Designing a minibinder against 2-hydroxymuconate semialdehyde hydrolase

Target hydrolase: MNTTETSSSPELGKSLALPGLRVNYHDRGEGRPLLLVHGSGPGVSAWANWRGVIDELSCHHRVIAPDMAGFGYTAFDPGTSFDIDHWVGQVIGVLDALELEQVDLLGNSFGGGIALHVARRHPERVRRLVLMGAVSVSFPLTEGLDMVWGYTPSIDNMRRLMGVFAWDQSLTTESLVRLRYEASIQRGMDKVYESLFPAPRQRWVDMLAQPEEELARIDNPTLILHGRDDKVIPLEASLRLLRILKNADLTVFGNCGHWTQIEKRREFVHAVLEFLAAPAKEQA

Starting minibinder, 92 residues: MTEKEVIREAIKEAKSALERVKAGADDPDAEVGHVMAVPLSIVAEFIKEAGIGRAIFRNNTPDIVIVDQPPRKITVEEMENQVKFLEGALAS

Here is the predicted structure of the unmutated complex.
Amino acid sequence: MNTTETSSSPELGKSLALPGLRVNYHDRGEGRPLLLVHGSGPGVSAWANWRGVIDELSCHHRVIAPDMAGFGYTAFDPGTSFDIDHWVGQVIGVLDALELEQVDLLGNSFGGGIALHVARRHPERVRRLVLMGAVSVSFPLTEGLDMVWGYTPSIDNMRRLMGVFAWDQSLTTESLVRLRYEASIQRGMDKVYESLFPAPRQRWVDMLAQPEEELARIDNPTLILHGRDDKVIPLEASLRLLRILKNADLTVFGNCGHWTQIEKRREFVHAVLEFLAAPAKEQA
Amino acid sequence: MTEKEVIREAIKEAKSALERVKAGADDPDAEVGHVMAVPLSIVAEFIKEAGIGRAIFRNNTPDIVIVDQPPRKITVEEMENQVKFLEGALAS
């Protein structure tokens, strides 16, 4: 008998039933709830995205990190298709089922787009918003993002993709490439992923983005984070968002690509915790 | 203020910071921070081409962004590159 039947995967957390979904999520720590929405890379899950920072964040917050439908270990009905309305509904469903009236909401890339839609549609459910290399305004599909969403499983393709994500190429070790490749194909996830963002892929940028006049309605205090050398989401998108949002600051990390929580882990955690702990600004 | 006038003021601020970096060049603990207003039209290129290690951006007027570079160890070369970029932007 293989020991896998007696082992727990760190990817598996708690389970939550929603209509048509059984959500896998991590729930750690106590205090003000902070909900983390992961990115959309192949083989990505909440654990893969947040494992390097979740312990430290949970020392100060109740951290909730779900696998979004189409990723990780969240189960969904066969034949389900997903769009921005579905993913926004999943976030709200998680808040309702956990009886969380309001949360701090943090979104990475794809998850940043979802977080912005949540804040626009349900501003009362979001206290403060944190965005990391987020899809926010529409921009011409980058070569990097097309490579992410158009990923076909192979070791070589995973190596190339990881090289696009990271500024620090030493992070692209063969052992990590193999680990991420295996994550991308396990349990048939490659077939699910293939169905999420088919060509032409500009439409998925546009689906996650919002018109400037809609983004301008977001009043939630917002921290925008971006790696200076991000080859997936252009820095210019975050600069435009900074000008559109009424109550936002942007922090840019040099020598940092798309993986800000990995490449600038300490600075990322510090910036997030400082922002979430700051007193409310008086009326300006 | 025109974009060129904003850039001229940014150059003054950057040159002041450069002088402080030079003054602390032999002190391993010396850190220099500075704040300037930069036209939105050039700010992304400024950050990338000047090799800025960290910056905080705050809203200001529609076309002007406040760029806050918190105190950190900056080399003379890095600060010279920031001045050089801004001077190039003024000339174009």

The target site combines a strand (D249 to F253), a helical surface (L235, E236, L239, L242, R243) and loop residues R228, L245 and G254. The starting binder pairs its strand 2 with the target strand and lays helix 2 against the neighbouring surface. Throughout, residues numbered above 200 are the target's, and the others are the binder's.

All structures and outcomes here are computed predictions, not laboratory measurements. Each round makes its swaps in the current lead, the best design so far, and is judged against it.

1. Q: V43 in helix 2 rests on target L239, and loop residue D63 grazes R243. How do V43A and D63R alter the interaction?
A: The predicted interaction is diminished, so the starting design stays. Neither new residue keeps a steady contact. F57 gains contact with L242, while N59 trades its hydrogen bond to L242 for one to D249. Lost hydrophobic cover on L239 is a plausible cause, though D63R may contribute.

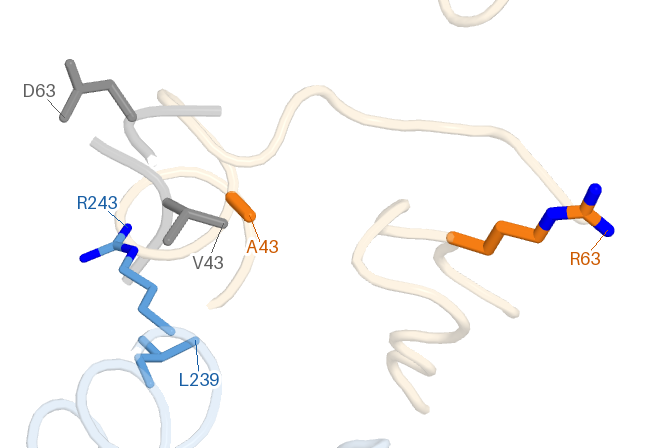
V43A and D63R near target L239 and R243, with old side chains gray, new ones orange and target residues blue. Each close-up shows one of several predicted models, with close polar atoms joined by dashes; the text follows the consensus of the predictions, so the two can differ.

2. Q: Loop residue G53 shares a backbone hydrogen bond with target G254. Is G53N likely to gain or lose affinity?
A: Likely neither; predicted affinity holds, and the swap is not kept. N53 makes the same bond, which apparently does not require glycine.

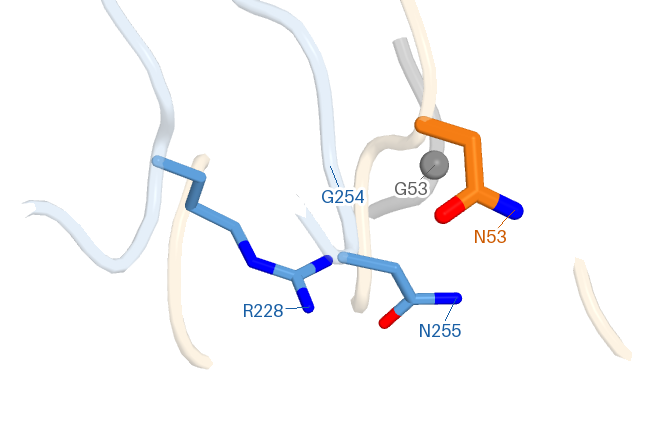
G53N beside target R228, G254 and N255.

3. Q: R54 in strand 2 only brushes target T251, V252 and G254. What does R54M do to complex formation?
A: Complex formation is predicted to be strongly favoured, and this variant becomes the current lead. M54 lies against T251 and F253. I47 gains contact with L239 and I56 with D249, while A44 leaves E236 and I52 loses its hydrogen bond to R228. An uncharged, hydrophobic side chain probably suits the threonine methyl and phenylalanine ring better than arginine does.

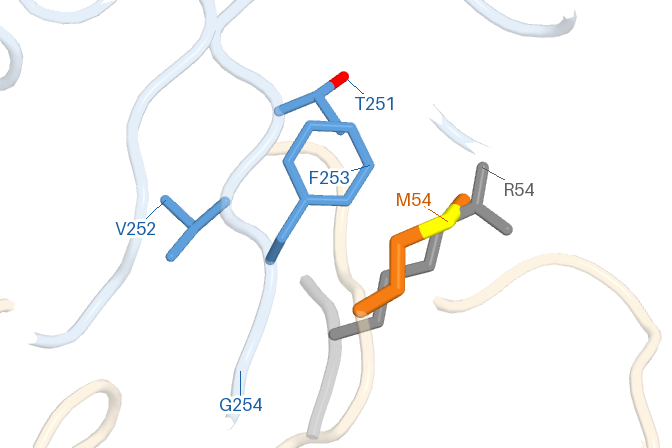
R54M with target T251, V252, F253 and G254.

4. Q: Loop residue G51 skims target R228, while N59 in strand 2 touches and hydrogen-bonds to both L242 and R243. Do G51D and N59V improve complementarity?
A: No, predicted binding is about unchanged, and neither swap is kept. D51 forms a salt bridge with R228. V59 still touches L242 but lacks the amide's hydrogen bonds, and P62 loses its backbone bond to R243. Gains and losses may cancel.

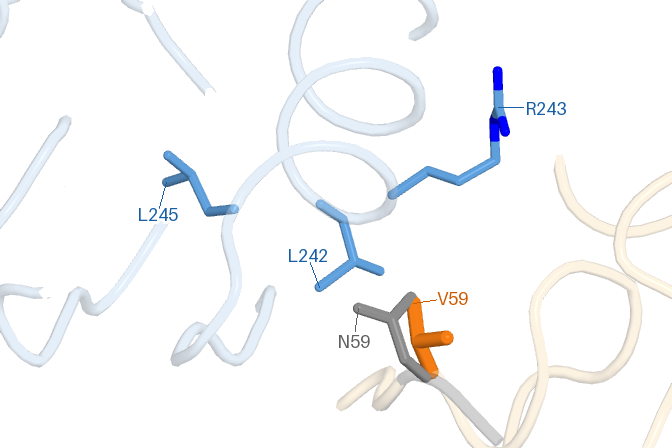
N59V with target L242, R243 and L245.

5. Q: Loop residue L40 leans on target R243, and M54 on T251 and F253. Does the variant with L40N and M54Y retain less affinity than the current lead?
A: No, it is predicted to hold more, and both swaps carry forward. N40 and Y54 keep the same partners, while A44 meets E236, K48 meets L235 and the G51 backbone bonds to R228. An aromatic ring may suit F253, and a polar amide may suit R243, but their contributions cannot be separated.

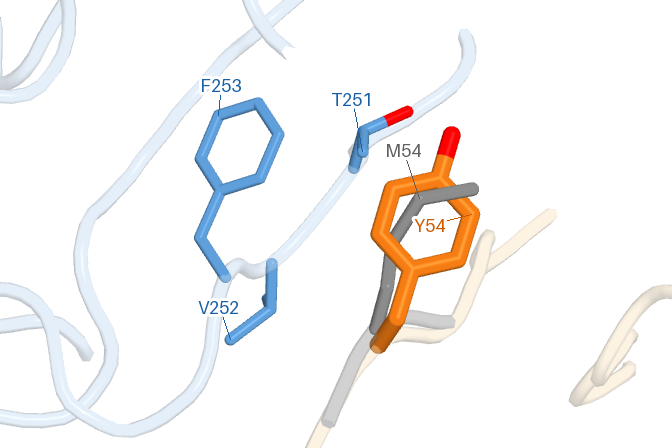
M54Y with target T251, V252 and F253.

6. Q: I47 in helix 2 nestles among target R228, L235, L239 and V252, and V65 in strand 3 grazes L242. What do I47W and V65W do to the interaction?
A: They are predicted to loosen it greatly and are dropped. The binder can no longer be placed reliably, so its new contacts are unknown. Tryptophan may overfill the space around position 47, although V65W could share the blame.

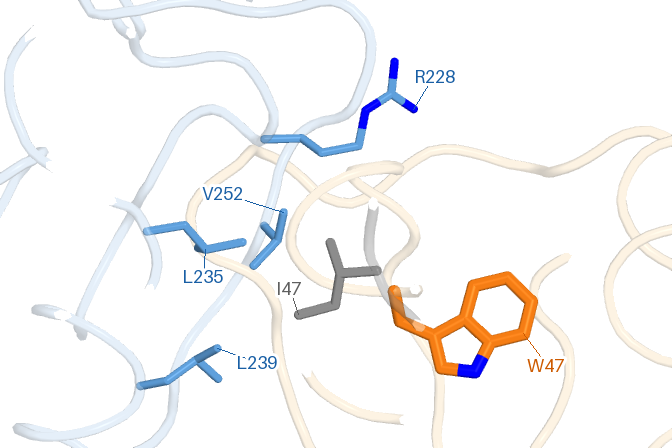
I47W laid onto the earlier design's pose, with target R228, L235, L239 and V252.

7. Q: F57 in strand 2 pairs its backbone with target L250 and sets its ring against L250 and V252. How does F57W alter the interaction?
A: The predicted interaction is greatly diminished, and the current lead stands. W57 keeps those contacts, but I47 loses V252, and R58 loses its packing and salt bridge with D249. The larger ring probably pushes neighbouring parts of the interface out of place.

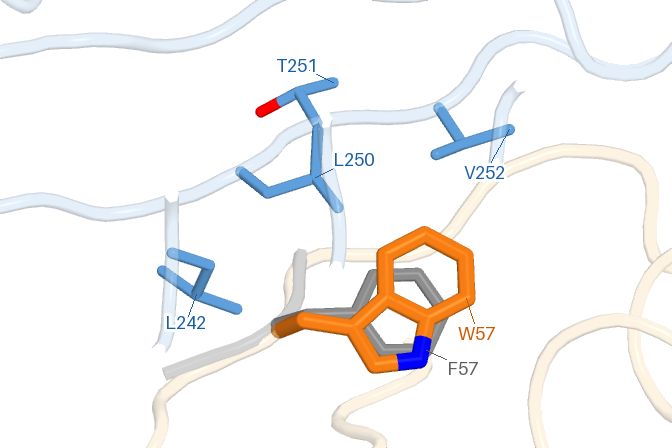
F57W with target L242, L250, T251 and V252.

8. Q: T61 in strand 2 hydrogen-bonds through its backbone to target R243. Is T61N likely to gain or lose affinity?
A: Affinity is expected to stay about level, and T61 remains. N61 has no lasting target contact, which suggests that this bond contributes little.

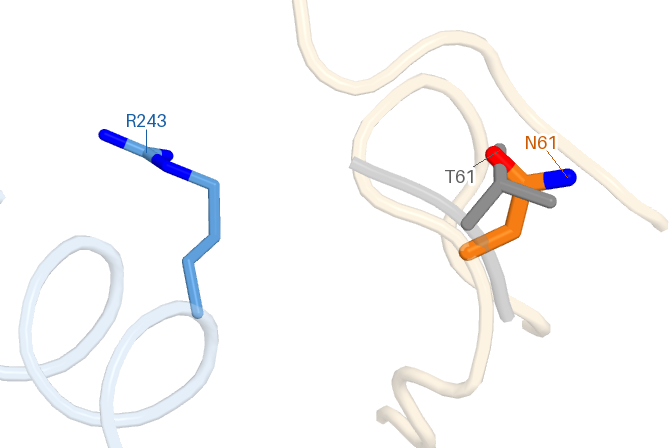
T61N near target R243.

9. Q: K48 in helix 2 lies on target L235 and forms a salt bridge with E236, while the backbone of loop residue P62 bonds to R243. How do K48L and P62D affect complex formation?
A: Complex formation is predicted to be strongly disfavoured, and both swaps are discarded. No dependable bound arrangement emerges. Leucine cannot replace the salt bridge, and removing proline may slacken the loop; either could be responsible.

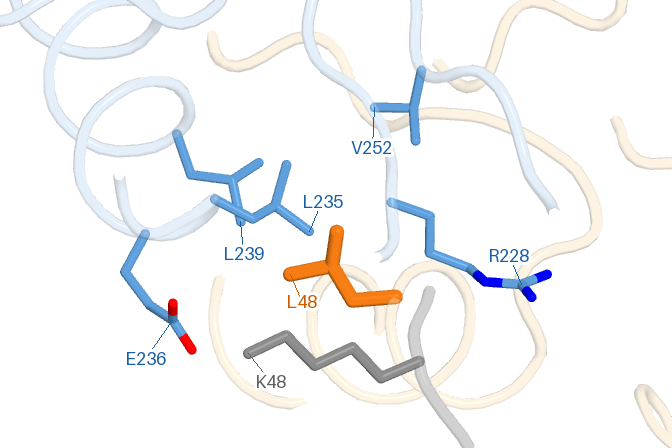
K48L laid onto the earlier design's pose, with target R228, L235, E236, L239 and V252.

10. Q: I56 in strand 2 sits against target D249, and V65 just reaches L242. Do I56L and V65I improve complementarity?
A: No, predicted binding worsens, so the current lead stays. I65 settles onto L242, but L56 only skims L250 and T251. I47 loses V252, and R58 loses its packing and salt bridge with D249. Beta-branched isoleucine may support the strand better than leucine, though that swap is not tested alone.

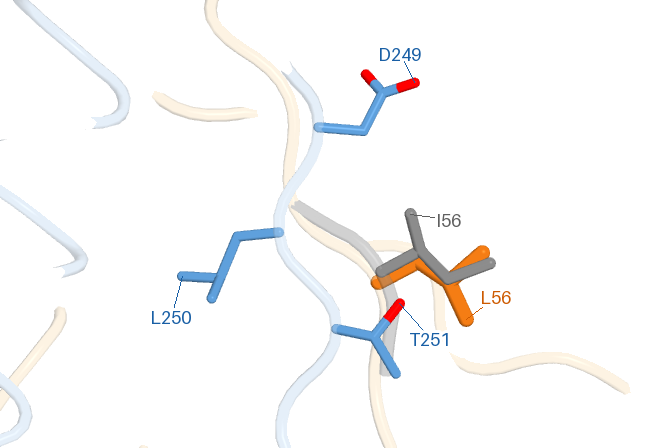
I56L with target D249, L250 and T251.

11. Q: A55 in strand 2 pairs its backbone with target V252. Does the A55F variant retain less affinity than the current lead?
A: Yes, it is predicted to retain far less and is set aside. The backbone bond survives and Y54 reaches E267, but V43, A44 and K48 lose their packing on L239, E236 and L235, respectively. The added bulk seems to lever helix 2 away from the target.

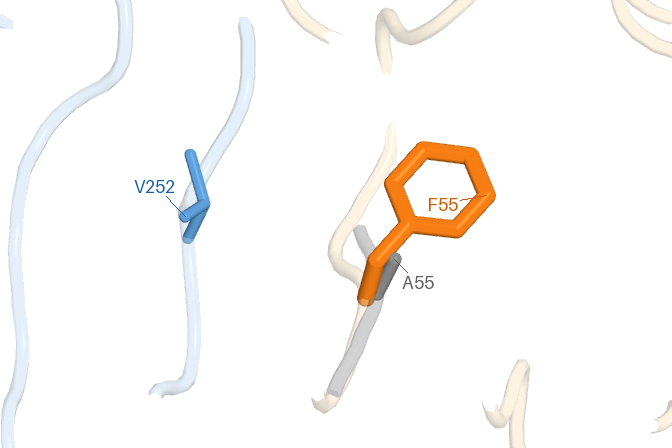
A55F beside target V252.

12. Q: N40 rests on target R243, and I47 fits among R228, L235, L239 and V252. What do N40D and I47W do to the interaction?
A: They loosen the modelled interaction sharply, and neither is kept. The binder's position is too uncertain to assign contacts. I47W is shared with round 6, making crowding at position 47 the likeliest explanation and leaving the effect of N40D unknown.

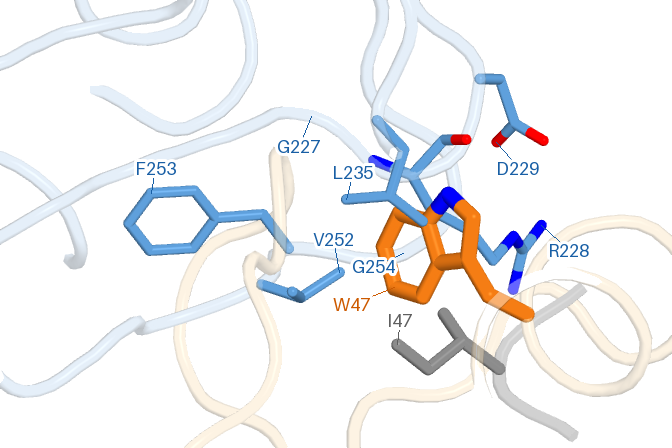
I47W laid onto the earlier design's pose, with target residues including R228, L235, V252 and F253.

13. Q: A55 still holds target V252 through a backbone hydrogen bond. How does A55Y alter the interaction?
A: The computed interaction is much weaker, so alanine stays. Y55 loses that bond and makes only glancing contact with L250 and T251. Together with round 11, this suggests there is no room for an aromatic ring here.

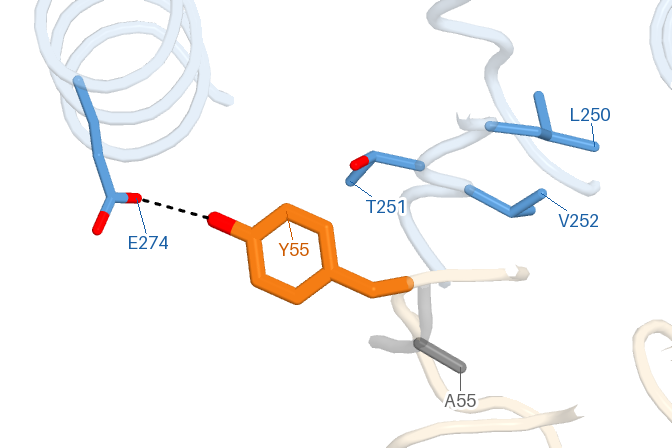
A55Y with target L250, T251, V252 and E274.

14. Q: F57 bonds to the backbone of target L250 and covers L250 and V252, while I64 in strand 3 brushes R243. Is the variant with F57L and I64T likely to gain or lose affinity?
A: It is predicted to gain affinity and becomes the current lead. L57 keeps the bond and packing with L250 but not V252, and T64 has no stable contact. I47 also loses L239, and K48 loses L235. These contacts do not explain the gain. Leucine may fit more easily, but I64T could matter as much.

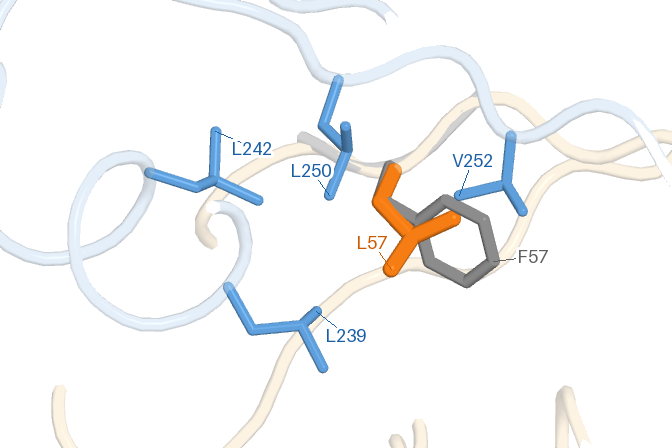
F57L with target L239, L242, L250 and V252.

15. Q: G53 pairs with the backbone of target G254, and N59 touches L242 and hydrogen-bonds to its backbone. How do G53W and N59V affect complex formation?
A: Complex formation is predicted to be heavily disfavoured, and the current lead stands. The binder finds no trustworthy placement. Because N59V is tolerated alongside G51D in round 4, suspicion falls on tryptophan, perhaps too large for a loop that accepts asparagine. N59V may still carry a cost without G51D.

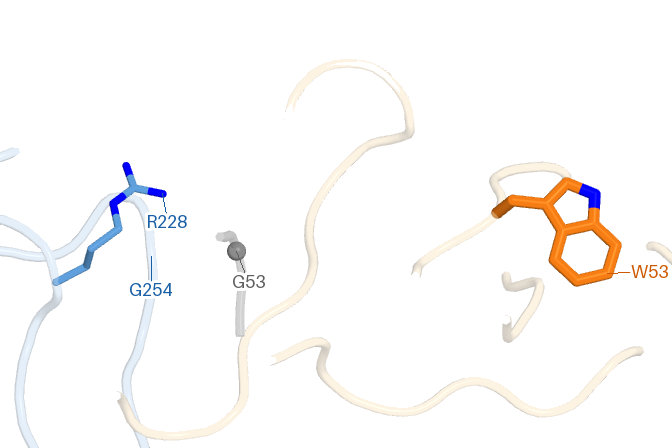
G53W laid onto the earlier design's pose, with target R228 and G254.

16. Q: A44 in helix 2 abuts target E236, and L57 both touches and pairs with L250. Do A44W and L57W improve complementarity?
A: No, predicted binding worsens greatly, and both swaps are dropped. The modelled complex is too uncertain to show contacts. Tryptophan at 57 is damaging by itself in round 7 and may be sufficient here, so A44W cannot be judged separately.

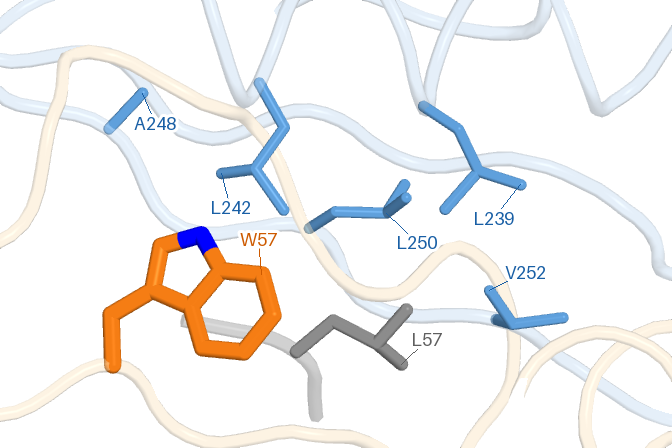
L57W laid onto the earlier design's pose, with target L239, L242, A248, L250 and V252.

The best design overall comes from round 14. It differs from the start by L40N, R54Y, F57L and I64T, has a confidently modelled interface, and ranks far above the start in predicted binding.

Final sequence: MTEKEVIREAIKEAKSALERVKAGADDPDAEVGHVMAVPNSIVAEFIKEAGIGYAILRNNTPDTVIVDQPPRKITVEEMENQVKFLEGALAS

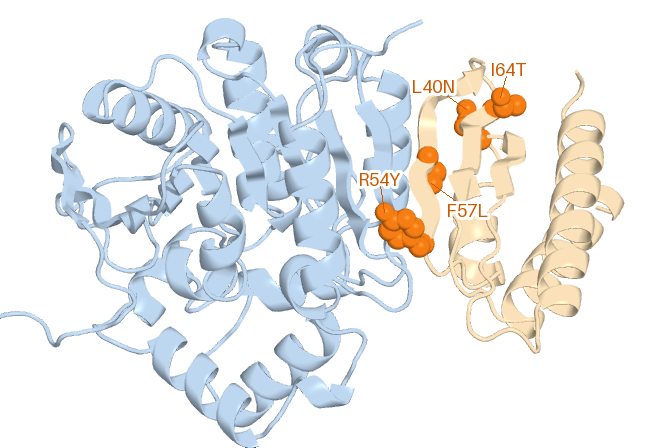
The whole final complex, with the target pale blue, the binder pale orange and side chains that differ from the start as orange spheres.

The predictions favour a binder that pairs with the target strand, using backbone hydrogen bonds from binder positions 53, 55 and 57 to target G254, V252 and L250. Along that strand they favour methionine or tyrosine at 54 over T251 and F253, a small residue at 55, and a moderately sized hydrophobic one such as leucine at 57. Isoleucine probably suits 56, while R58 and N59 extend the contact to D249 and L242.

On helix 2, where the evidence comes from paired swaps, they favour keeping valine at 43 against L239, isoleucine at 47 among R228, L235 and V252, and lysine at 48 opposite E236. Asparagine is tolerated at 40, 53 and 61. The main thing to avoid is excess bulk: phenylalanine or tyrosine at 55, tryptophan at 57, and probably tryptophan at 47 or 53.